Side-chain preferences of a minibinder against KCTD9

The starting design is an 83-residue helical minibinder that rests its second and third helices against the strands and adjoining loops of its target, a Bacillales protein annotated as BTB/POZ domain-containing protein KCTD9. The target sequence may represent only one domain. All structures and binding effects described here are computed, and none has been measured.

Starting binder: SDDEEQERKLIAALAEFMEAIMEMKELSEADQKLVKAQFRRAARRFGEDRAVDELVEALLELGYEDEDEIRKLARKQIRKVQG

Target: MSSNGKSNTNNNTASPSPPVKIVKPKLPKQLEPMILSDFGVDDESSFIQSTCQDETLSYISADKVQFDQMIFHNVTFQHVTLHHAELTDLVFNHCDLSNVDLSEAIMYRVQFNHCKILGLDLTAATIRNVVFDHCTGDYATFRFANMKQVSFQSTSLVKSDFYHSELSKVEFADCQIDQSQFSGTKLAGIDLSRTDFHNIGVTLEDLQGCIISPHQAIPLTKIFGLVVKE

Computed backbone of the complex, before any changes:
């Protein structure tokens, strides 16, 4: 006898995942325009409650820089290293952070909207309440990153690297993740059903409890060495 | 100066509060790192009155639910500084 349709005892089934709750940047109503390149960025520099627009920032190498309650619009970061940066309440709109080194950064309530983040380095970063929306993040690295309450939306992460990261309440909505690396990253409870991939670096142990769509089952069997007859 | 002495006392009290919260709530090492950063930020930007509120808000945003206990502990630690 088939089970009737009244049972809701199937906890942790493949129902649609609830949206991840992401806290938005908390910005004052008035932000003062600034030309960040005029100030110079040195170790432990702190910039607050400002907007930065239409700049190219080049050849910056600084430790423990703080950006706090800022909006960056159409800013390009070129040859920029900001180790241990503390980023709080930020919005990046139409910015280019390609190959920026933000290793070991702490990010809290940050949004990247329509940004180029190709090769962005967030190695060993602590990331909380962050959105990447309509970004191009091919080759971005999140190795050893600790991520909680993070949303990737309409974002390309082709050949990105999540090796040995920790993901909690991380969502991927309409993302390309082909050739990305997840070895050493537990995917239990992570919903990949809204992603596109043919190949990802993953172990069977790490996949336990990962949520997929039916059409993703075939590429996963091929990843583990099964030959699929068409 | 008195202002510098009071600031050092506030920083020390907030550090003790942070240690107590981290132990009582068993925050992960990563969450501890973030909460410490937010506490330093709040103390510098807003002073003690807002710093406790900002810390409580961050803990709630991280999914921590014992707001009343957090606030009681924070008030206790801040009273040590204020005399």

On binder helix 2, L34 lies against target I106, Y108, T126 and R128, with Q38 nearby. Binder R40, R41 and R45 face acidic target residues, including D68, E86 and D89. The charges are reversed elsewhere, as binder D31, E57 and E61 meet target lysines and arginines. Each variant is made from, and compared with, the best design so far, called the template. Mutations always refer to the binder.

The first variant, Q38E, changes a helix 2 glutamine that hydrogen bonds to target T88 and rests against target Y108. It scores far below the template. The glutamate still reaches Y108, but the bond to T88 is gone. Glutamate has nearly the shape of glutamine, so the likely cost lies in exchanging an amide, which can donate hydrogen bonds, for a charge that is hard to accommodate in the interface.

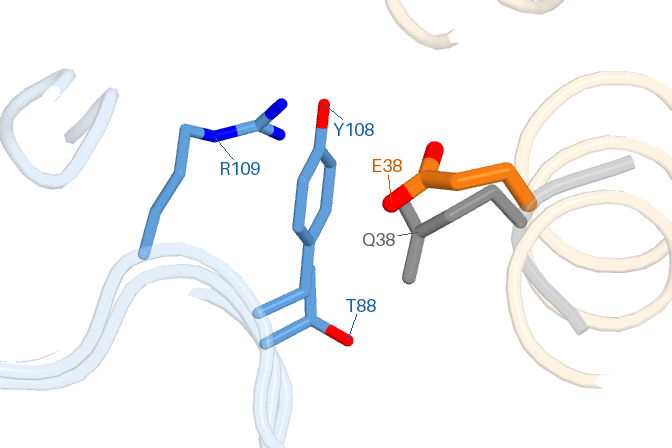
Q38E is shown with the old side chain in gray, the new one in orange, and target T88, Y108 and R109 in blue. Throughout, dashed lines are the polar contacts of just the one model drawn; the text goes by what most predictions agree on, which may be fewer bonds.

On helix 3, E61R replaces a glutamate that forms salt bridges with target K26 and R109, hydrogen bonds to Y108, touches V23 and makes a backbone hydrogen bond with Q149. The mutation is expected to reduce affinity. The arginine finds no lasting partner, and binder L34 and R44 also lose contacts. A positive side chain is probably ill suited to this basic patch.

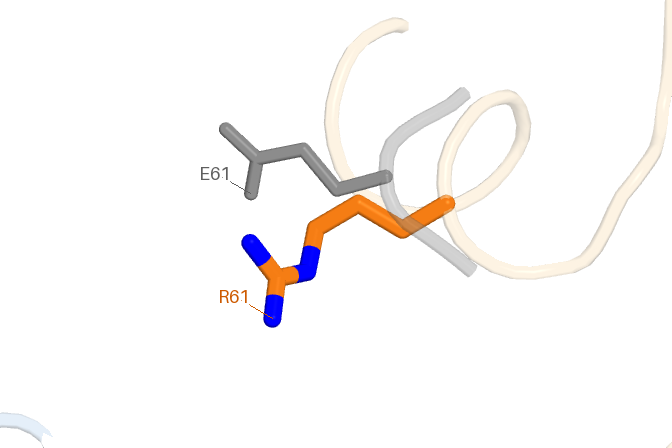
E61R is shown with the old binder laid onto the new pose and no target residue close enough to draw.

R40Y puts an aromatic ring in place of the helix 2 arginine that pairs with target E86. This is predicted to be harmless, although it brings no gain and is not kept. The tyrosine makes no persistent contact with the target, which suggests that the salt bridge to E86 contributes little.

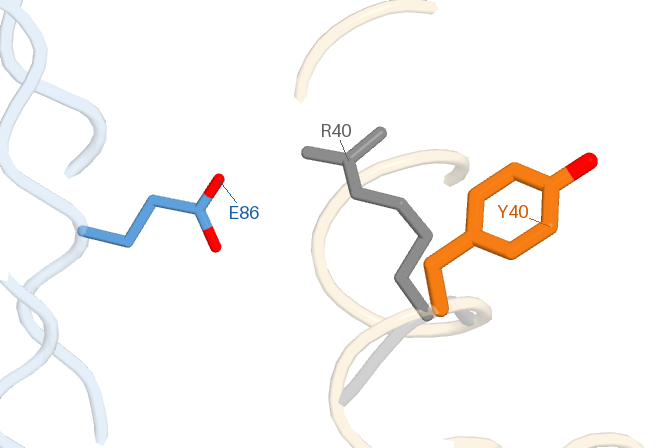
R40Y is shown beside target E86.

The next variant combines Q38G, R40Q and R45K. In the template, Q38 meets target T88 and Y108, and R40 pairs with target E86. R45 lies along target I48 and Q49, forms a salt bridge with D68 and hydrogen bonds to Q69. The variant scores far below the template, and no reliable binding arrangement emerges. Glycine removes a side chain and tends to destabilize helices, while lysine offers fewer hydrogen bonds than arginine, but the loss cannot be assigned to any one mutation.

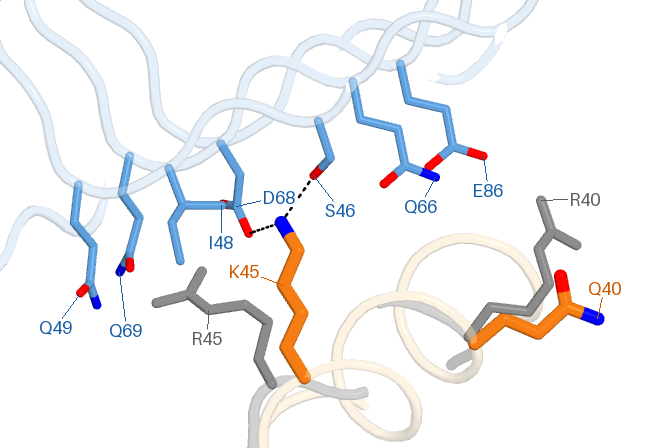
R45K and R40Q are shown with target residues including I48, Q49, D68, Q69 and E86.

I11T makes a position in helix 1 smaller and more polar, at a site where the isoleucine has no regular contact with the target. It is predicted to be helpful, and this variant becomes the template. The threonine also stays clear of the target, so the contacts do not explain the gain.

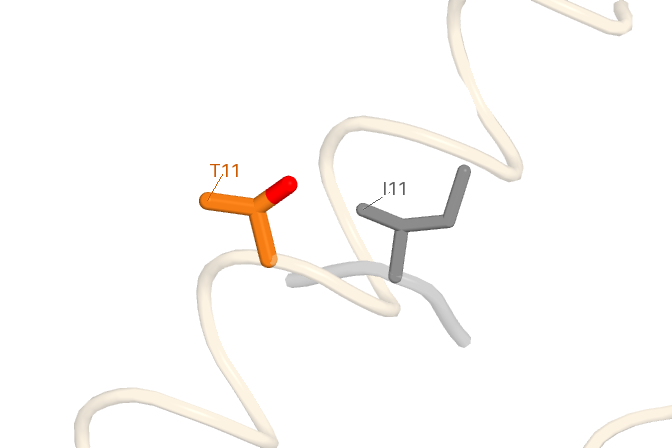
I11T is shown with no target residue close enough to draw.

K33Q, R41M and L62E are introduced together. K33 leans on target I106, while L62 touches target R128 and makes a backbone hydrogen bond with K148. R41 lies against target D68 and T88 and forms salt bridges with D68 and D89, close to the like charge of R109. The combination is expected to reduce affinity sharply. E62 gains a salt bridge with target R128, but Q33 and M41 only graze the target, and binder L34 loses target I106 and T126. Removing the charge at position 41 is a plausible cause, though this variant does not isolate it.

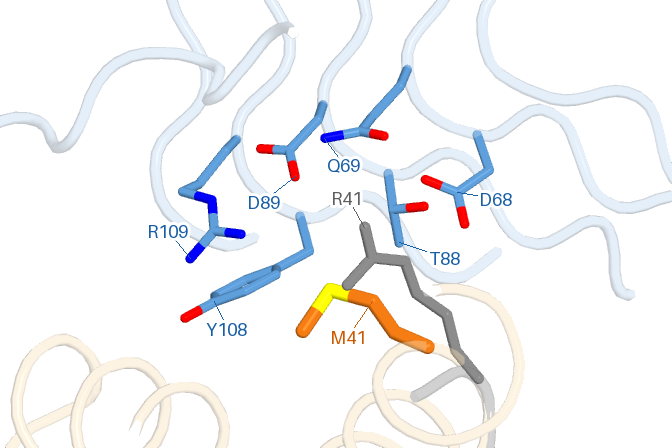
R41M is shown among target D68, Q69, T88, D89, Y108 and R109.

Another combination, R41E, R45E and E61Q, reverses the charges of the arginines that pair with target D68 and neutralizes the glutamate that pairs with target K26 and R109. It scores far below the template, and the binder cannot be placed on the target with confidence. Repulsion between the new glutamates and the acidic patch is a reasonable explanation, but the separate effects are unknown.

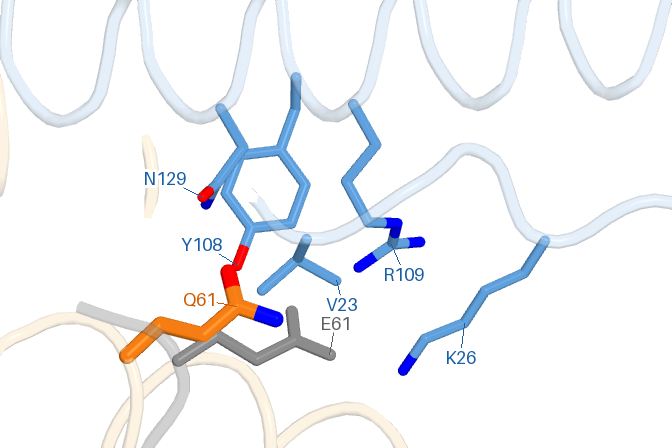
E61Q is shown near target V23, K26, Y108, R109 and N129, with the variant laid onto the earlier design's pose.

R41Q alone exchanges the arginine that bridges target D68 and D89 for a neutral, polar side chain. It is predicted to be very harmful. The glutamine retains only the contact with target T88. Binder R45 picks up a salt bridge to target D89, but also comes close to the positive R109. The result suggests that position 41 needs a long, positive side chain to engage both aspartates, consistent with the poor showing of the variants carrying methionine or glutamate there.

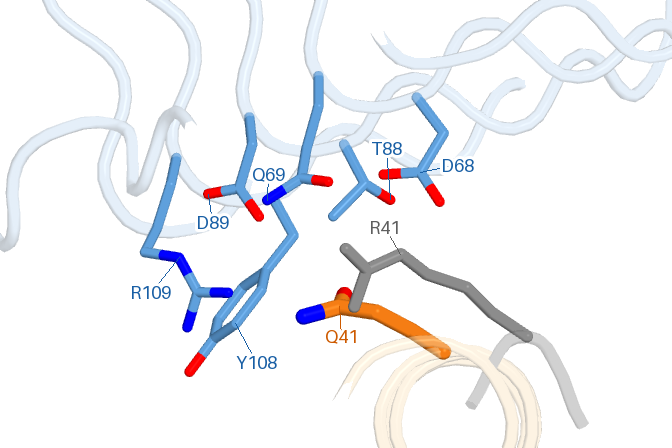
R41Q is shown among target D68, Q69, T88, D89, Y108 and R109.

Y64F removes the hydroxyl from a tyrosine in a binder loop that has no sustained contact with the target. The variant scores far above the template and replaces it. The phenylalanine makes no lasting contact either, but the interface shifts. Binder E54 gains a salt bridge with target R109 and binder E61 a hydrogen bond to target N129, while binder K33 and L34 leave target I106, and L34 also leaves T126. The effect is presumably indirect, perhaps through the seating of helix 3.

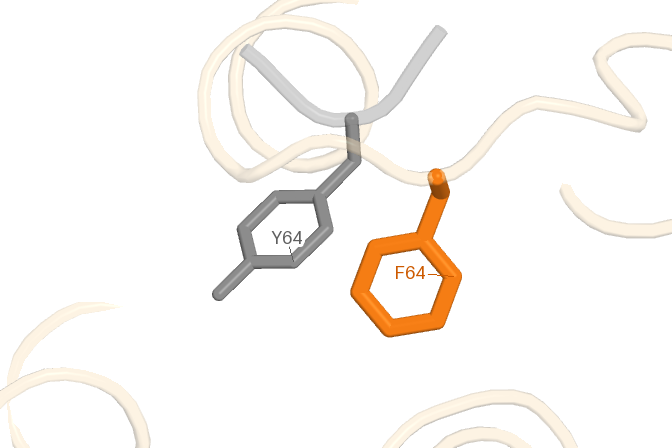
Y64F is shown with no target residue close enough to draw.

R44K shortens a basic residue on helix 2 that hydrogen bonded to target Q66 in the starting design but has no regular partner in the current template. Predicted affinity is essentially unchanged, and the template stays. The lysine likewise has no partner, so there is probably little here to lose.

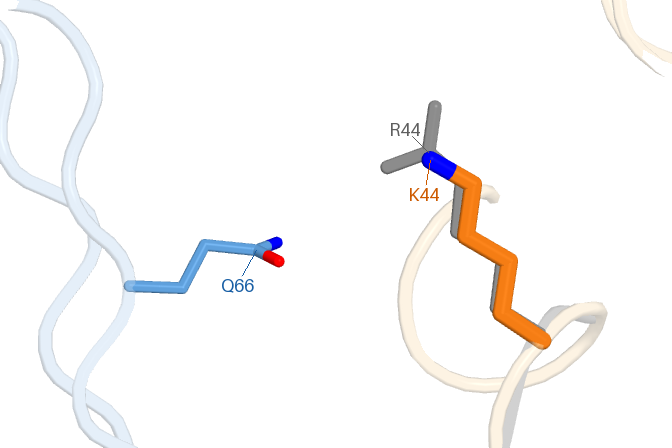
R44K is shown near target Q66.

L34S substitutes a small polar residue for the leucine that now lies against target Y108 and R128. This variant scores below the template. The serine makes only glancing contact with target Y108, T126 and R128, and the hydrogen bond from binder Q38 to target T88 disappears. Leucine probably supplies the nonpolar bulk needed to cover this surface and hold its neighbor in place.

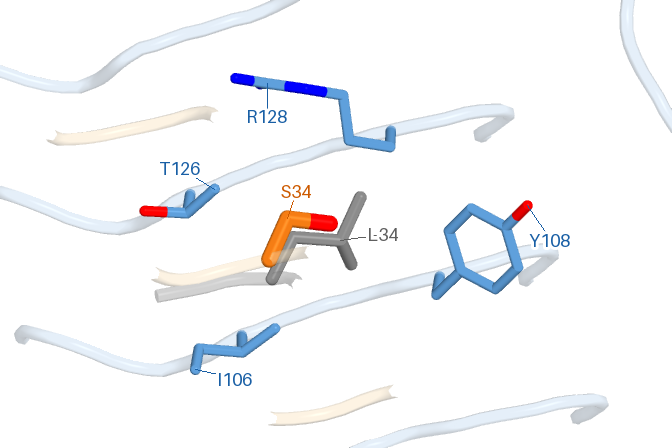
L34S is shown facing target I106, Y108, T126 and R128.

D31E lengthens by one carbon the helix 2 aspartate that forms salt bridges with target R128 and K148. The mutation is predicted to be harmless, with no advantage that would carry it forward. The glutamate only brushes R128, and other contacts rearrange, with some gained and some lost. The exact geometry of these salt bridges does not appear to be critical.

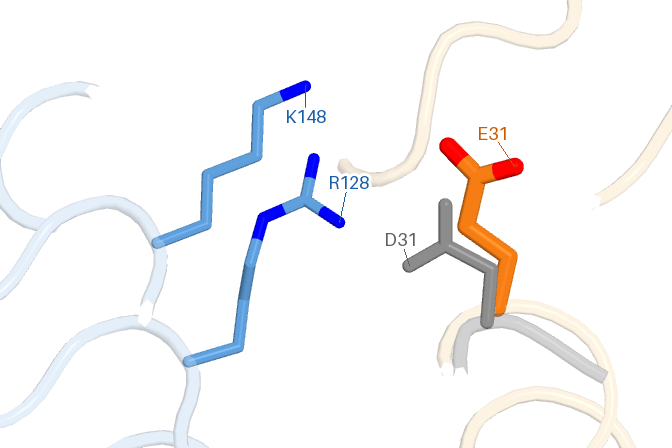
D31E is shown beside target R128 and K148.

The next variant carries A58L, K72E and Q77M. A58, on helix 3, only just reaches target Y108, and K72 and Q77, on helix 4, have no regular target contacts. Together the mutations are expected to enhance affinity, and all three enter the template. L58 now sits against the Y108 ring, while E72 and M77 remain away from the target and binder A37 loses target I106. Better nonpolar coverage of the tyrosine is an attractive explanation, but the helix 4 changes may also contribute.

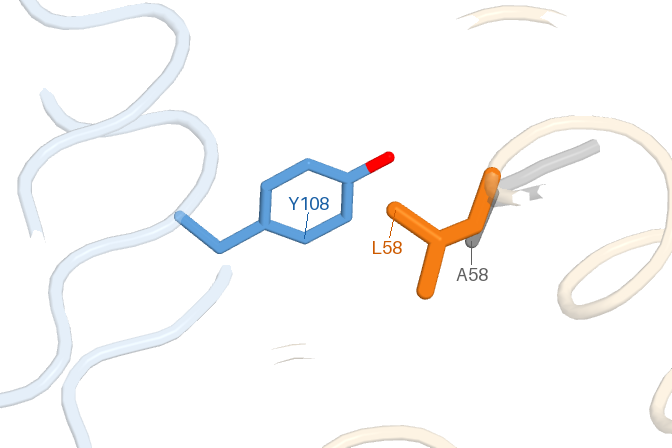
A58L is shown beside target Y108.

R50H alters a helix 3 arginine that makes only marginal contact with target Q69. It is predicted to be harmful. The histidine has no stable partner, binder A37 comes against target E86 and I106, and binder E7 approaches the like charge of target E44. That repulsion, or the loss of positive charge, may matter, but the contacts give no clear explanation.

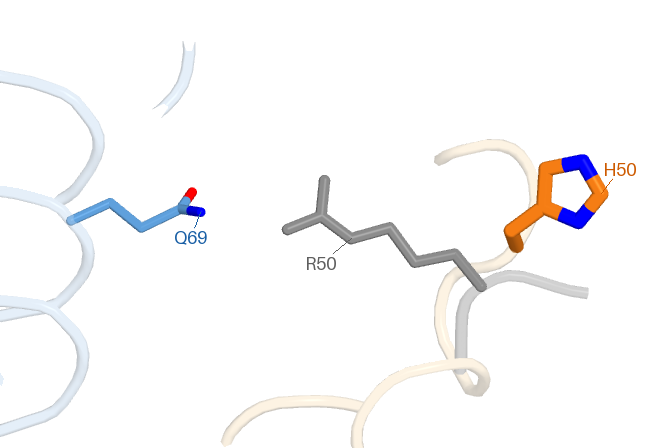
R50H is shown near target Q69.

E54Q neutralizes the helix 3 glutamate that has paired with target R109 since Y64F was introduced. The variant scores about level with the template and is not retained. The glutamine scarcely reaches R109, so this salt bridge seems dispensable and is unlikely to account by itself for the earlier gain from Y64F.

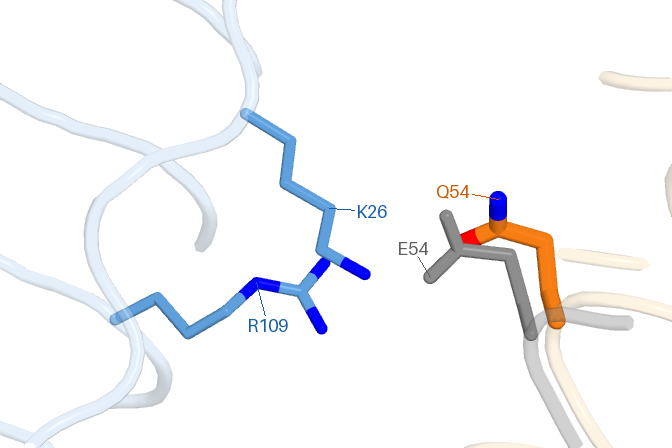
E54Q is shown with target K26 and R109.

L34A trims the leucine lying against target Y108 and R128 to a methyl group. It is expected to reduce affinity. The alanine only skims target I106 and T126, and binder Q38 again loses its hydrogen bond to target T88. Because alanine is nonpolar and favors helices, the shared outcome with serine points to lost bulk as the likely cause.

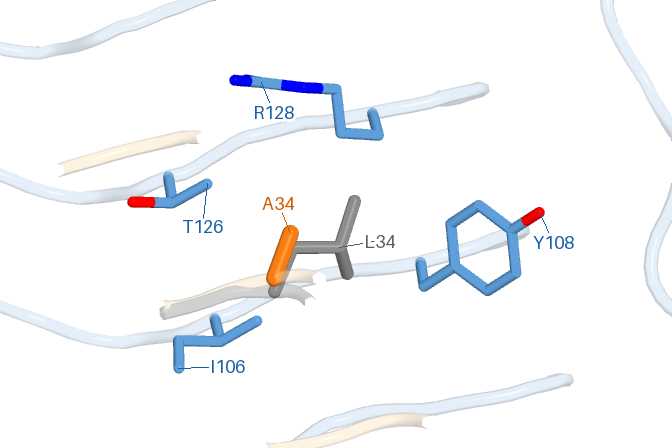
L34A is shown facing target I106, Y108, T126 and R128.

D31R, R40S and L58I together change the aspartate paired with target R128, the arginine paired with target E86 and the leucine resting on target Y108. The variant scores far below the template. I58 keeps its contact with Y108 and S40 has no partner, while R31 sits near the positive charges of target R128 and K148. Binder L34 loses R128, although binder E61 gains bonds to it. Repulsion at position 31 is the likeliest cause, given that losing the E86 salt bridge was tolerated earlier, but it is not tested alone.

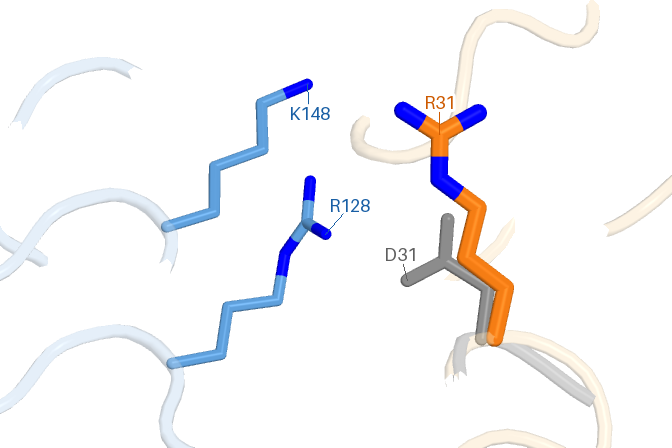
D31R is shown beside target R128 and K148.

The best design overall therefore carries I11T, A58L, Y64F, K72E and Q77M. It scores far above the starting design, and its interface is predicted with confidence.

Final binder: SDDEEQERKLTAALAEFMEAIMEMKELSEADQKLVKAQFRRAARRFGEDRAVDELVELLLELGFEDEDEIRELARKMIRKVQG

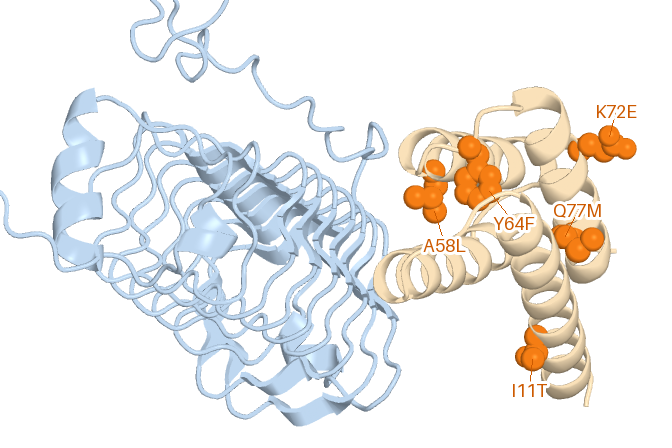
The final complex is shown with the target in pale blue, the binder in pale orange and the side chains that differ from the start as orange spheres.

The predictions favor a binder that covers target Y108 and matches the charged patches on either side of it. At the center, they favor a bulky nonpolar residue such as leucine at binder position 34 and a neutral amide at 38, able to bond to target T88. Leucine at 58 also fits against Y108, although its benefit is seen only in combination. Toward target D68 and D89 they favor arginine at 41, accompanied by arginine at 45, which is never changed alone. On the basic side they favor glutamate at 61, which in the final design hydrogen bonds to target Y108 and N129, and either acidic residue at 31, near target R128.

Binder positions 40, 44 and 54 tolerate the single substitutions tried, whereas arginine is preferred to histidine at 50. Away from the interface, threonine at 11 and especially phenylalanine at 64 are favored. The changes to avoid, on these predictions, are shrinking L34, placing an acid at 38, neutralizing R41, and putting positive charge at 61 or, less certainly, at 31.